# Redesigning a helical minibinder for a bacterial epimerase/dehydratase protein

The starting design was a 72-residue minibinder with two helices joined by an acidic loop, set against a bacterial NAD-dependent epimerase/dehydratase domain-containing protein.

Target: MALHTLIGANGTIANALIPVLQANQQTIRLVSRKPKAVAGAETAAASALNRDELIQAVAGSDVVYLLIGIEYNADVWQRDWPVIMQNTIAACQATNAKLIFFDDVYMYGRVNGPITEETPYRPSSRKGKVRAEVATMLQQAMQAGRVQALIARAVDFYGPGVTDNSAPGIYVFSNLKKGNRAQWPINANVPRSFNYTPDAAEALYLLATRGEAVGQIWHLPTPQPALTGREFVQLSARAMNTSNKLFVLPKWVLKVIGWFNPFMKEAYEMNYQDEFAFQFDSSKFERAFNYTPTSYEEGIRATAAWFQQR

Starting binder: SLEELLEMLEMVETFLDNVTKFQKHYLKESDDDDDTEEKLLKSKSYNAEAKLFLKAMLLFMLAQLEEEEEDQ

The predicted pose of the binder on its target:
């Protein structure tokens, strides 16, 4: 019976992780500025920007998951992410907790071929530079023995219950449910990896339970090969019993939208993930944990069934 | 063609409506309730301006193509 503390308890991966922890009889603490009540979980209100608040909120934890999302703005990330990481390290150090940093993949930038844990950081975006800085900060603390930690990286999610908070949910499933054409950004003819959310949540728990996972970067499980956008839409339309019609949003349209909408402007610098092949390799985790990722066909079918019930 | 332009504008409108829903979920994940309603209202206003600009630009482009057809 271990205490698992989730910093950033309101997001997609946190919601998927909670039932995994409950099914494994673990004690759960939810930490955010305004934590929501979950049956069987304790809560603590803290800002990750406040060192003493965070140390107090994390006290007594065996495992700490850093899952926080902050405003999608490069200036905010540059200002706040280094502070959040420093405070999280300090809090885990003070209570001798294992830290699991749930990370994105922005630090890698555009990569020709499969993206592995050995891929060098070559960010092509402002947010990617911040993620590289933050990951390096944690890696240095790990190497120095100041914290027992690991980094768990994922790409965009899809899956049951992942609706308006994921790209496939917005572009594909929500549109198909309404009888609209599916949409895809920029280039539907190149492969793009997605993480099935239930697999990612299971993998986070498995990483928490194995001591040899400490000190490493882990890509969370995705099946190979990655699908093109067109293939993803085709499987989704089949599973939804809808026509296989696709509208590809041109890059210049997204650019113009970004002139007016600051959120879309921030998203635009990440468009290399939509324009070029983006192949996320999780074979390290798969071999180490003897884990078979859910196939895209099976995952899409499950996601479609969920959307059709709603 | 006009039909292709109208379809593109419809798809952009649907896309922007979905983006607003995504932002709503993202703001809930960031646990910032004080600013959520204001940020969503601003986003809807920005999206309306983008839609108007795209419509005007595409109609201008269509008018130029029709003039070329009449010249030939």
């Amino acid at each position: 019976m271990a205490l698992h503390t989730l910093i950033g308890a309101n997001g997609t991966i946190a919601n998927a992780l909670i039932p995994v922890l409950q099914a494994n009889q673990q004690t759960i603490r939810l930490v955010s500025r305004k934590p929501k009540a979950v049956a069987g979980a304790e809560t603590a209100a803290a800002s990750a920007l406040n060192r003493d608040e965070l140390i107090q909120a994390v006290a007594g934890s065996d495992v700490v998951y850093l899952l926080i999302g902050i405003e999608y703005n490069a200036d905010v990330w540059q200002r706040d992410w280094p502070v959040i990481m420093q405070n999280t390290i300090a809090a885990c150090q003070a209570t001798n907790a294992k830290l699991i940093f749930f990370d994105d993949v922005y630090m890698y930038g555009r990569v020709n071929g499969p993206i592995t844990e050995e891929t060098p950081y070559r960010p092509s975006s402002r947010k990617g530079k911040v993620r590289a800085e933050v990951a390096t900060m944690l890696q240095q603390a790990m190497q120095a023995g100041r914290v027992q930690a690991l980094i768990a990286r994922a790409v965009d999610f899809y899956g049951p219950g992942v609706t308006d908070n994921s790209a496939p949910g917005i572009y594909v499933f929500s549109n198909l449910k309404k009888g609209n054409r599916a949409q895809w950004p920029i280039n539907a003819n190149v492969p793009r990896s997605f993480n099935y959310t239930p697999d990612a949540a299971e993998a986070l728990y498995l990483l928490a339970t194995r001591g040899e996972a400490v000190g490493q970067i882990w890509h969370l499980p995705t099946p190979q090969p990655a699908l093109t956008g067109r293939e993803f839409v085709q499987l989704s339309a089949r599973a939804m019993n809808t026509s296989n019609k696709l509208f590809v949003l041109p890059k210049w349209v997204l650019k113009v939208i970004g002139w007016f909408n600051p959120f879309m402007k921030e998203a635009y610098e990440m468009n290399y993930q939509d324009e070029f092949a983006f192949q996320f390799d999780s074979s390290k985790f798969e071999r180490a944990f003897n884990y078979t990722p859910t196939s895209y066909e099976e995952g899409i079918r499950a996601t479609a069934a969920w959307f059709q019930q709603r | 063609s006009l039909e292709e332009l109208l379809e593109m504008l419809e798809m952009v409108e649907t896309f922007l409506d979905n983006v607003t829903k995504f932002q709503k979920h993202y703001l809930k994940e960031s646990d910032d309730d004080d600013d959520t309603e204001e940020k969503l209202l601003k986003s809807k206003s920005y999206n309306a301006e983008a839609k108007l600009f795209l419509k005007a630009m595409l109609l201008f482009m269509l008018a130029q193509l029709e003039e070329e057809e009449e010249d030939q």

The first helix ran from target R181 and F247, past I170 and Y171, to G11 and T12. The loop lay near target R33, and the second helix covered the greasy target stretch from W252 to F260. All structures and outcomes here were computed, and none was measured experimentally. Substitutions always refer to the binder.

## Mutant 1

Y26->M + E29->Q + Y46->D left the binder about equally good in the prediction, so the starting design remained the current lead. Binder position 26 lost hydrogen bonds to the target backbone at I70 and Y72, position 29 stopped bonding to target T12, and position 46 let go of target P262. New packing of the methionine against target F263 may have partly compensated.

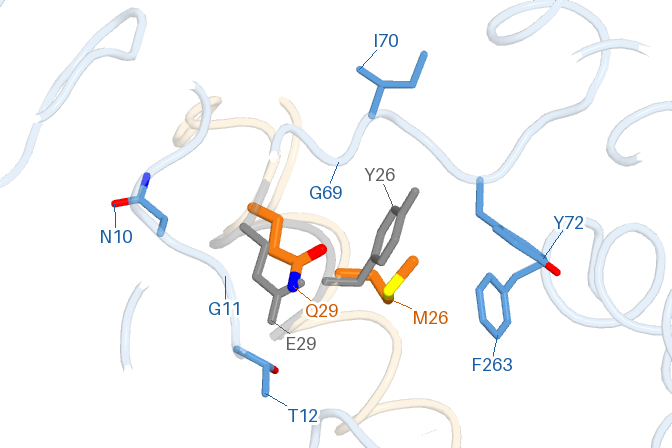
E29->Q and Y26->M near target T12, I70, Y72 and F263, with old side chains gray, new ones orange and target residues blue. In every panel, a dashed line is a polar contact in that particular model; the text follows the consensus of the predictions, so the two can differ.

## Mutant 2

Applied to the current lead, Y26->M + F53->L disfavored predicted binding and was dropped. This time the methionine found no lasting contact. In the second helix, leucine kept target V256 and F260 but missed W259, perhaps lacking the ring's reach.

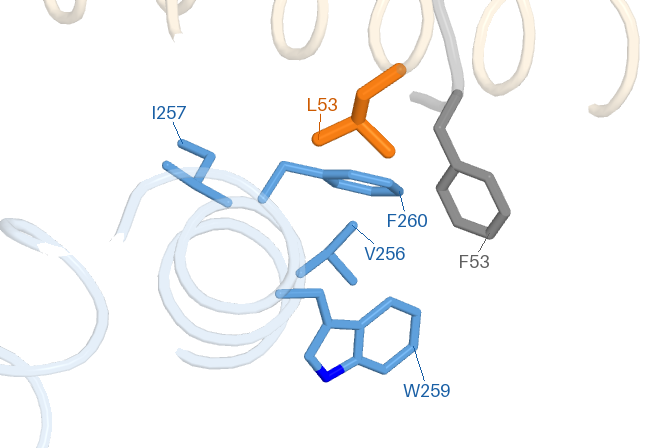
F53->L beside target V256, W259 and F260.

## Mutant 3

Judged against the current lead, the M11->E + Y46->D variant's modelled hold was firmer, and both substitutions were kept. Methionine had rested against target R181 and F247, with a backbone hydrogen bond to Q183. Glutamate added a salt bridge to R181 and further hydrogen bonding to Q183, so an acid plausibly suited this polar patch. Binder D46 again gave up target P262 while keeping F260 and N261.

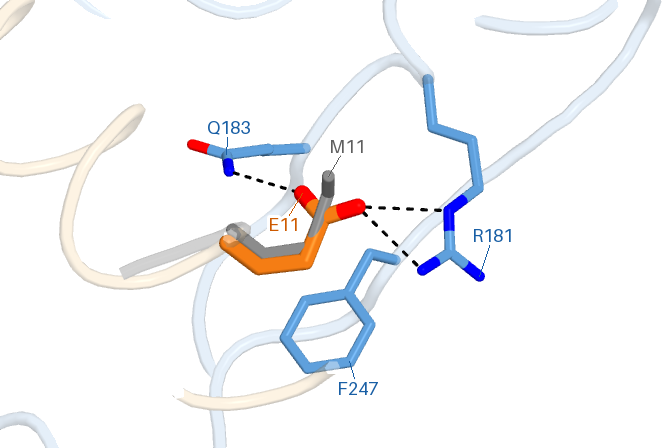
M11->E with target R181, Q183 and F247.

## Mutant 4

N18->A + V19->S + F22->M gave a stronger predicted binder, which became the current lead. All three sat in the first helix. Alanine traded a hydrogen bond with target N175 for packing on I170 and Y171. Serine left target F263 and hydrogen-bonded to Y171, while methionine shifted from I170 and F263 toward A167 and Y171. Smaller or more flexible side chains may have let the helix settle around that tyrosine.

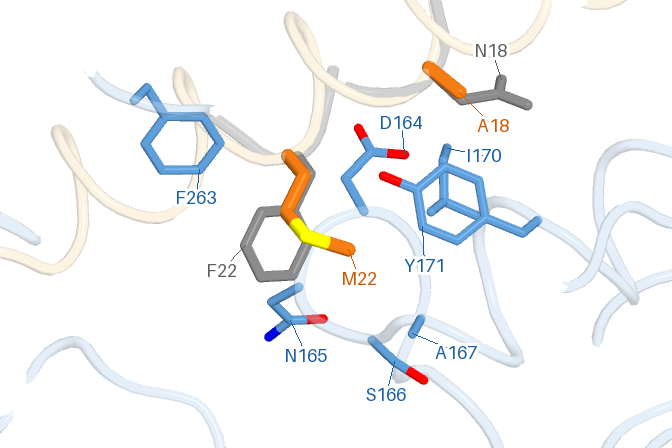
F22->M and N18->A near target S166, A167, I170 and Y171.

## Mutant 5

D46->L + F53->H worked against binding in the model and was discarded. Leucine touched the same target residues as aspartate, F260 and N261. Histidine kept F260 but lost V256 and W259, suggesting that a smaller, polar ring covered this hydrophobic surface poorly.

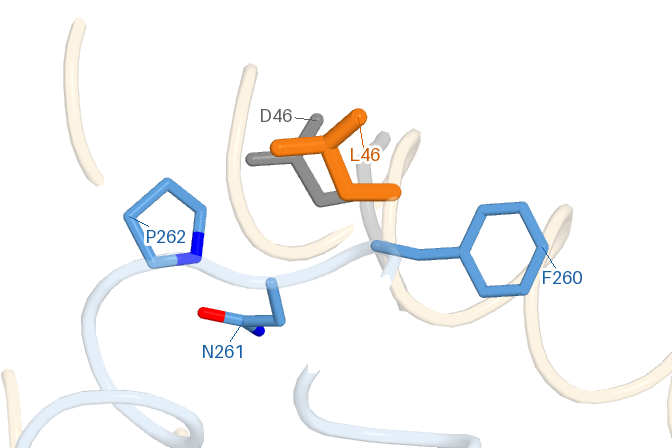
D46->L beside target F260, N261 and P262.

## Mutant 6

With H25->S + L54->I, the predicted grip tightened, and this became the current lead. Serine stayed against target D164 and N165 without histidine's hydrogen bond, and isoleucine kept leucine's partners, target W252 and V256. Those contacts hardly explained the gain. Elsewhere, binder M22 and E29 picked up packing on target N165, and F15 on Q183, hinting at better seating of the first helix.

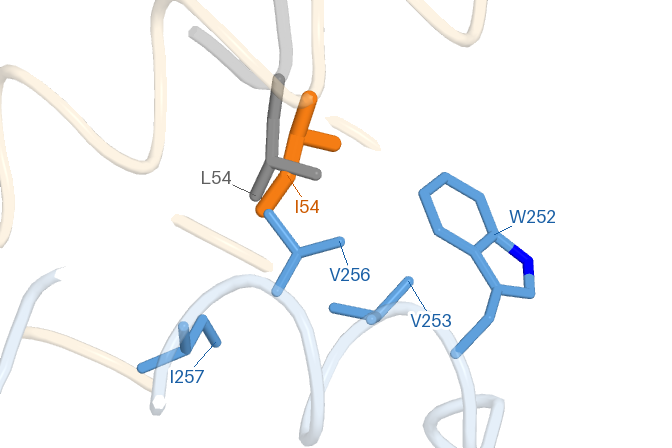
L54->I against target W252 and V256.

## Mutant 7

F15->Y + D35->V produced a binder predicted to be about as good, and the current lead stayed. Tyrosine retained most of phenylalanine's pocket, including target Y171, L249, L254 and M264, but lost I257. Loop position 35 had no persistent contact either way.

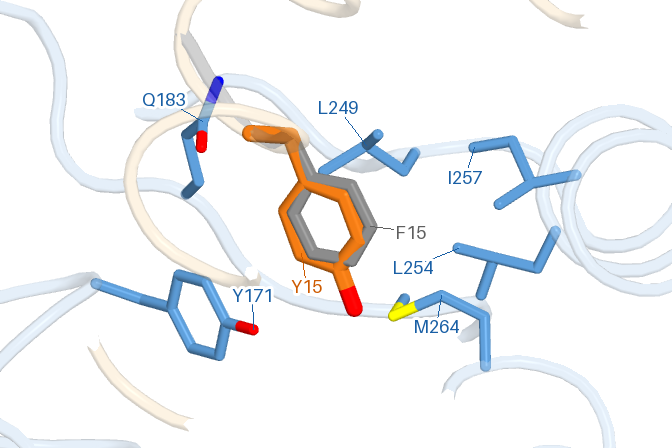
F15->Y among target Y171, L249, L254, I257 and M264.

## Mutant 8

D31->Y + A50->G strongly disfavored computed binding and was rejected. In the loop, aspartate had hydrogen-bonded with target R33, whereas tyrosine turned toward target A46 and A48. In the second helix, glycine lost alanine's packing on target I257 and only grazed F260. Glycine also tends to destabilize helices, so either substitution could have been responsible.

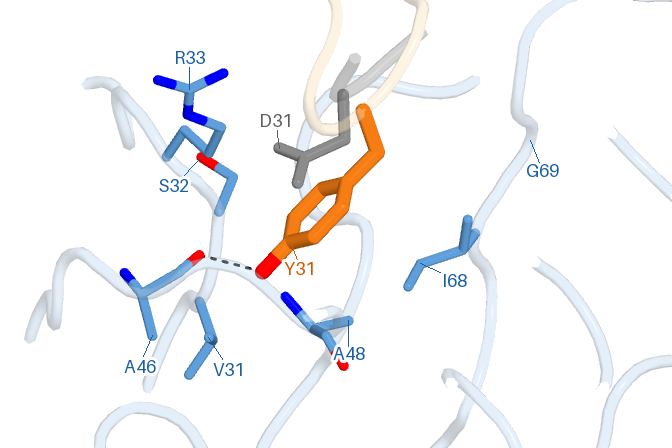
D31->Y near target R33, A46, A48 and I68.

## Mutant 9

The modelled hold of F15->L + D46->L + I54->V was far looser than the current lead's, so it went no further. Leucine at binder position 15 no longer reached target Q183, L254 or I257, probably underfilling the pocket. Position 46 swapped target N261 for P262, and the shorter valine lost target W252.

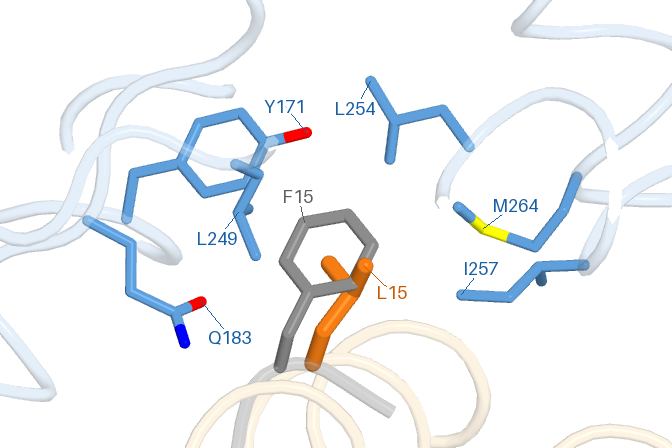
F15->L among target Y171, Q183, L249, L254 and I257.

## Mutant 10

E29->Q + S30->I left predicted strength about the same and was not adopted. Glutamine lost glutamate's hydrogen bonds to target T12 and N165. Isoleucine replaced serine's bond to the target E71 backbone with packing. As in mutant 1, the bonds from binder E29 looked dispensable.

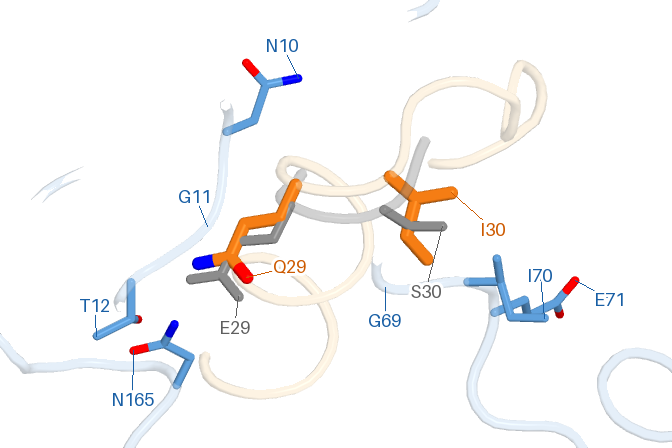
E29->Q and S30->I near target T12, I70, E71 and N165.

## Mutant 11

Applied to the current lead, F15->L + S43->Y heavily disfavored predicted binding and was dropped. Leucine again lost target Q183, L254 and I257, while binder A18 and S19 came away from target Y171. Position 43 went from brushing target N261 to no lasting contact. F15->L was never tried alone, but the repeated pattern made it the likelier cause.

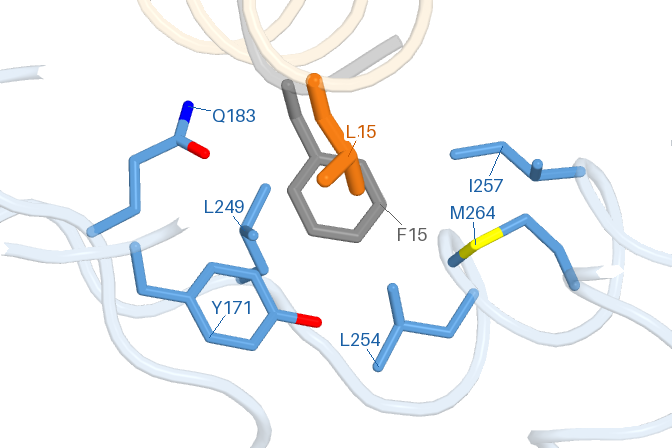
F15->L with target Y171, L254, I257 and M264.

## Mutant 12

E11->W + T14->Y + E29->Y had a much looser computed hold, and the current lead stood. Tryptophan packed against target N180, R181 and F247 but could not replace the salt bridge, a plausible cost. Binder position 14 remained marginal, and position 29 exchanged hydrogen bonds to target T12 and N165 for packing on N10.

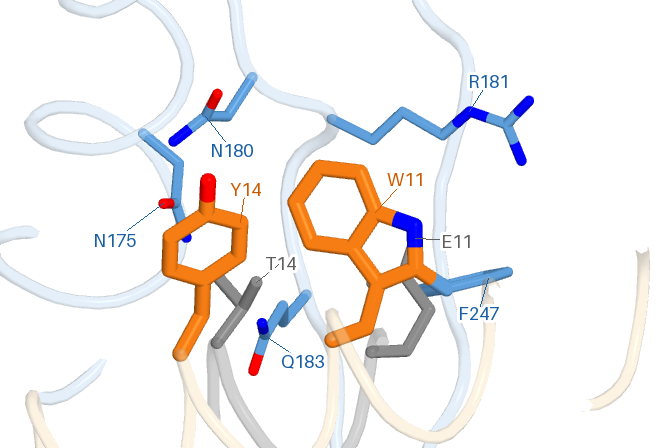
E11->W and T14->Y near target N180, R181, Q183 and F247.

## Mutant 13

A18->F + Q23->R + S43->T made a weaker predicted binder and was set aside. Phenylalanine reached target S174, N175 and K178 but left Y171, and binder S19 lost its bond to that tyrosine. Arginine gained a salt bridge to target E71, while threonine, like serine, just skimmed target N261. Bulk at position 18 may have disturbed the helix's fit.

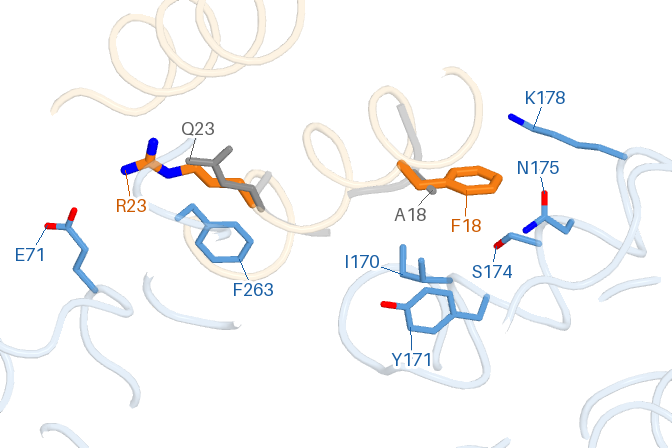
A18->F and Q23->R near target E71, I170, Y171 and K178.

## Mutant 14

F15->Y + L16->M + S19->T disfavored modelled binding and was not kept. Tyrosine lost target Q183 and M264, methionine added M264, and threonine added F263 while still bonding to Y171. Binder M8 also slipped off target F247 and P250. Since mutant 7 had tolerated the tyrosine, crowding among these neighbors was one possible explanation.

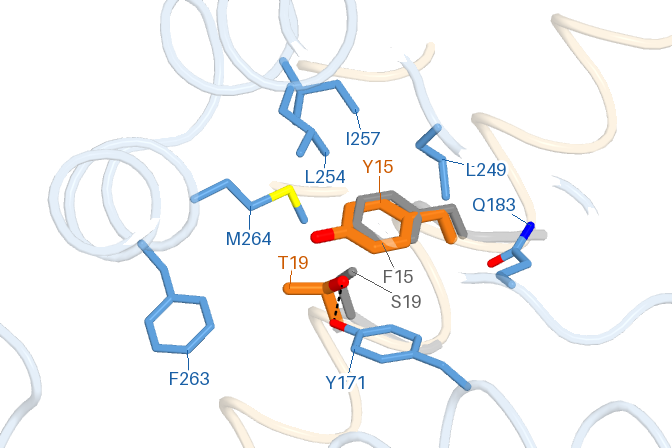
F15->Y and S19->T near target Y171, F263 and M264.

## Mutant 15

Against the current lead, M8->R + S19->W held more loosely in the prediction and was discarded. Methionine had packed on target F247 and P250, but arginine scarcely met F247. Tryptophan gained target F263 and A267 at the expense of the Y171 bond. Binder E11 also lost its salt bridge to target R181, possibly disturbed by the new positive charge nearby.

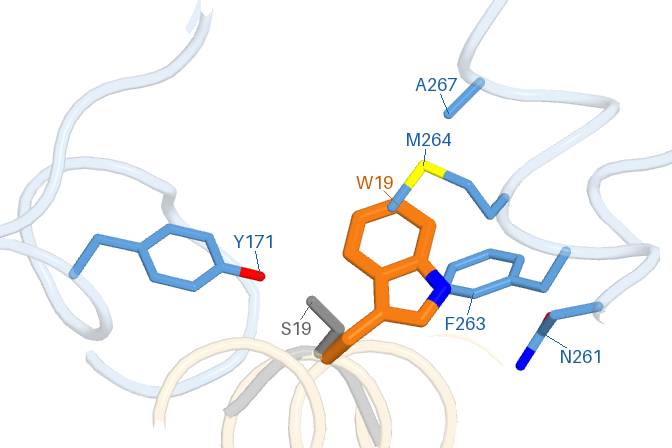
S19->W near target Y171, F263, M264 and A267.

## Mutant 16

T20->V + E49->A + L65->E yielded a stronger predicted binder and was kept. Binder positions 20 and 65 had no stable target contact before or after, and alanine packed on target F260 as glutamate had. Binder S19 even lost its bond to target Y171. Removing a charge beside F260 may have helped, but the contacts did not explain the result.

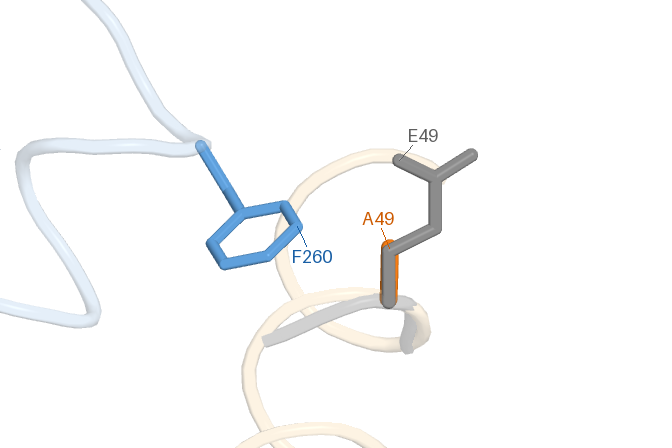
E49->A beside target F260.

## The final design

Mutant 16 was the overall best, with a confidently modelled interface and far better predicted binding than the start. It carried M11->E + N18->A + V19->S + T20->V + F22->M + H25->S + Y46->D + E49->A + L54->I + L65->E.

Final binder: SLEELLEMLEEVETFLDASVKMQKSYLKESDDDDDTEEKLLKSKSDNAAAKLFIKAMLLFMLAQEEEEEEDQ

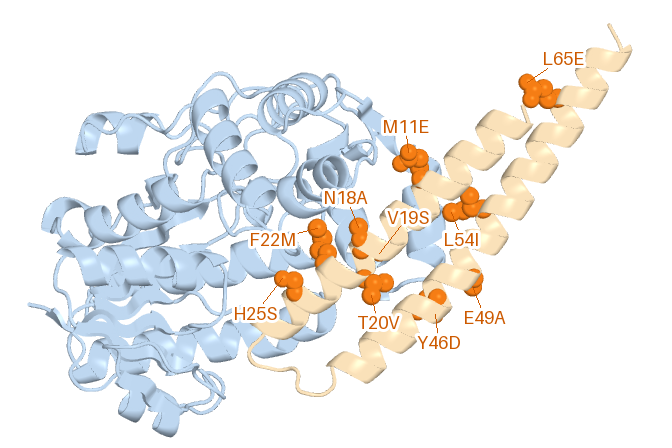
The final complex, with the target pale blue, the binder pale orange and side chains differing from the start as orange spheres.

## What this target wants

Substitutions always came in groups, so preferences at single positions were inferred. On the first helix, the predictions favored an aromatic ring at binder position 15, filling the pocket around target Y171, L254 and I257. They also favored glutamate at 11 facing target R181 and Q183, with methionine at 8 on target F247. Small side chains at binder 18, 19 and 25 and flexible methionine at 22 suited the surface from target D164 to Y171.

On the second helix, the predictions favored alanine at 49 and 50, phenylalanine at 53 and isoleucine at 54, covering target W252 through F260. Aspartate served at binder 46, and at loop position 31 next to target R33.

The predictions argued against leucine at binder 15, smaller side chains at 53, bulky rings at 11, 18 or 19, arginine at 8, and tyrosine at 31 paired with glycine at 50.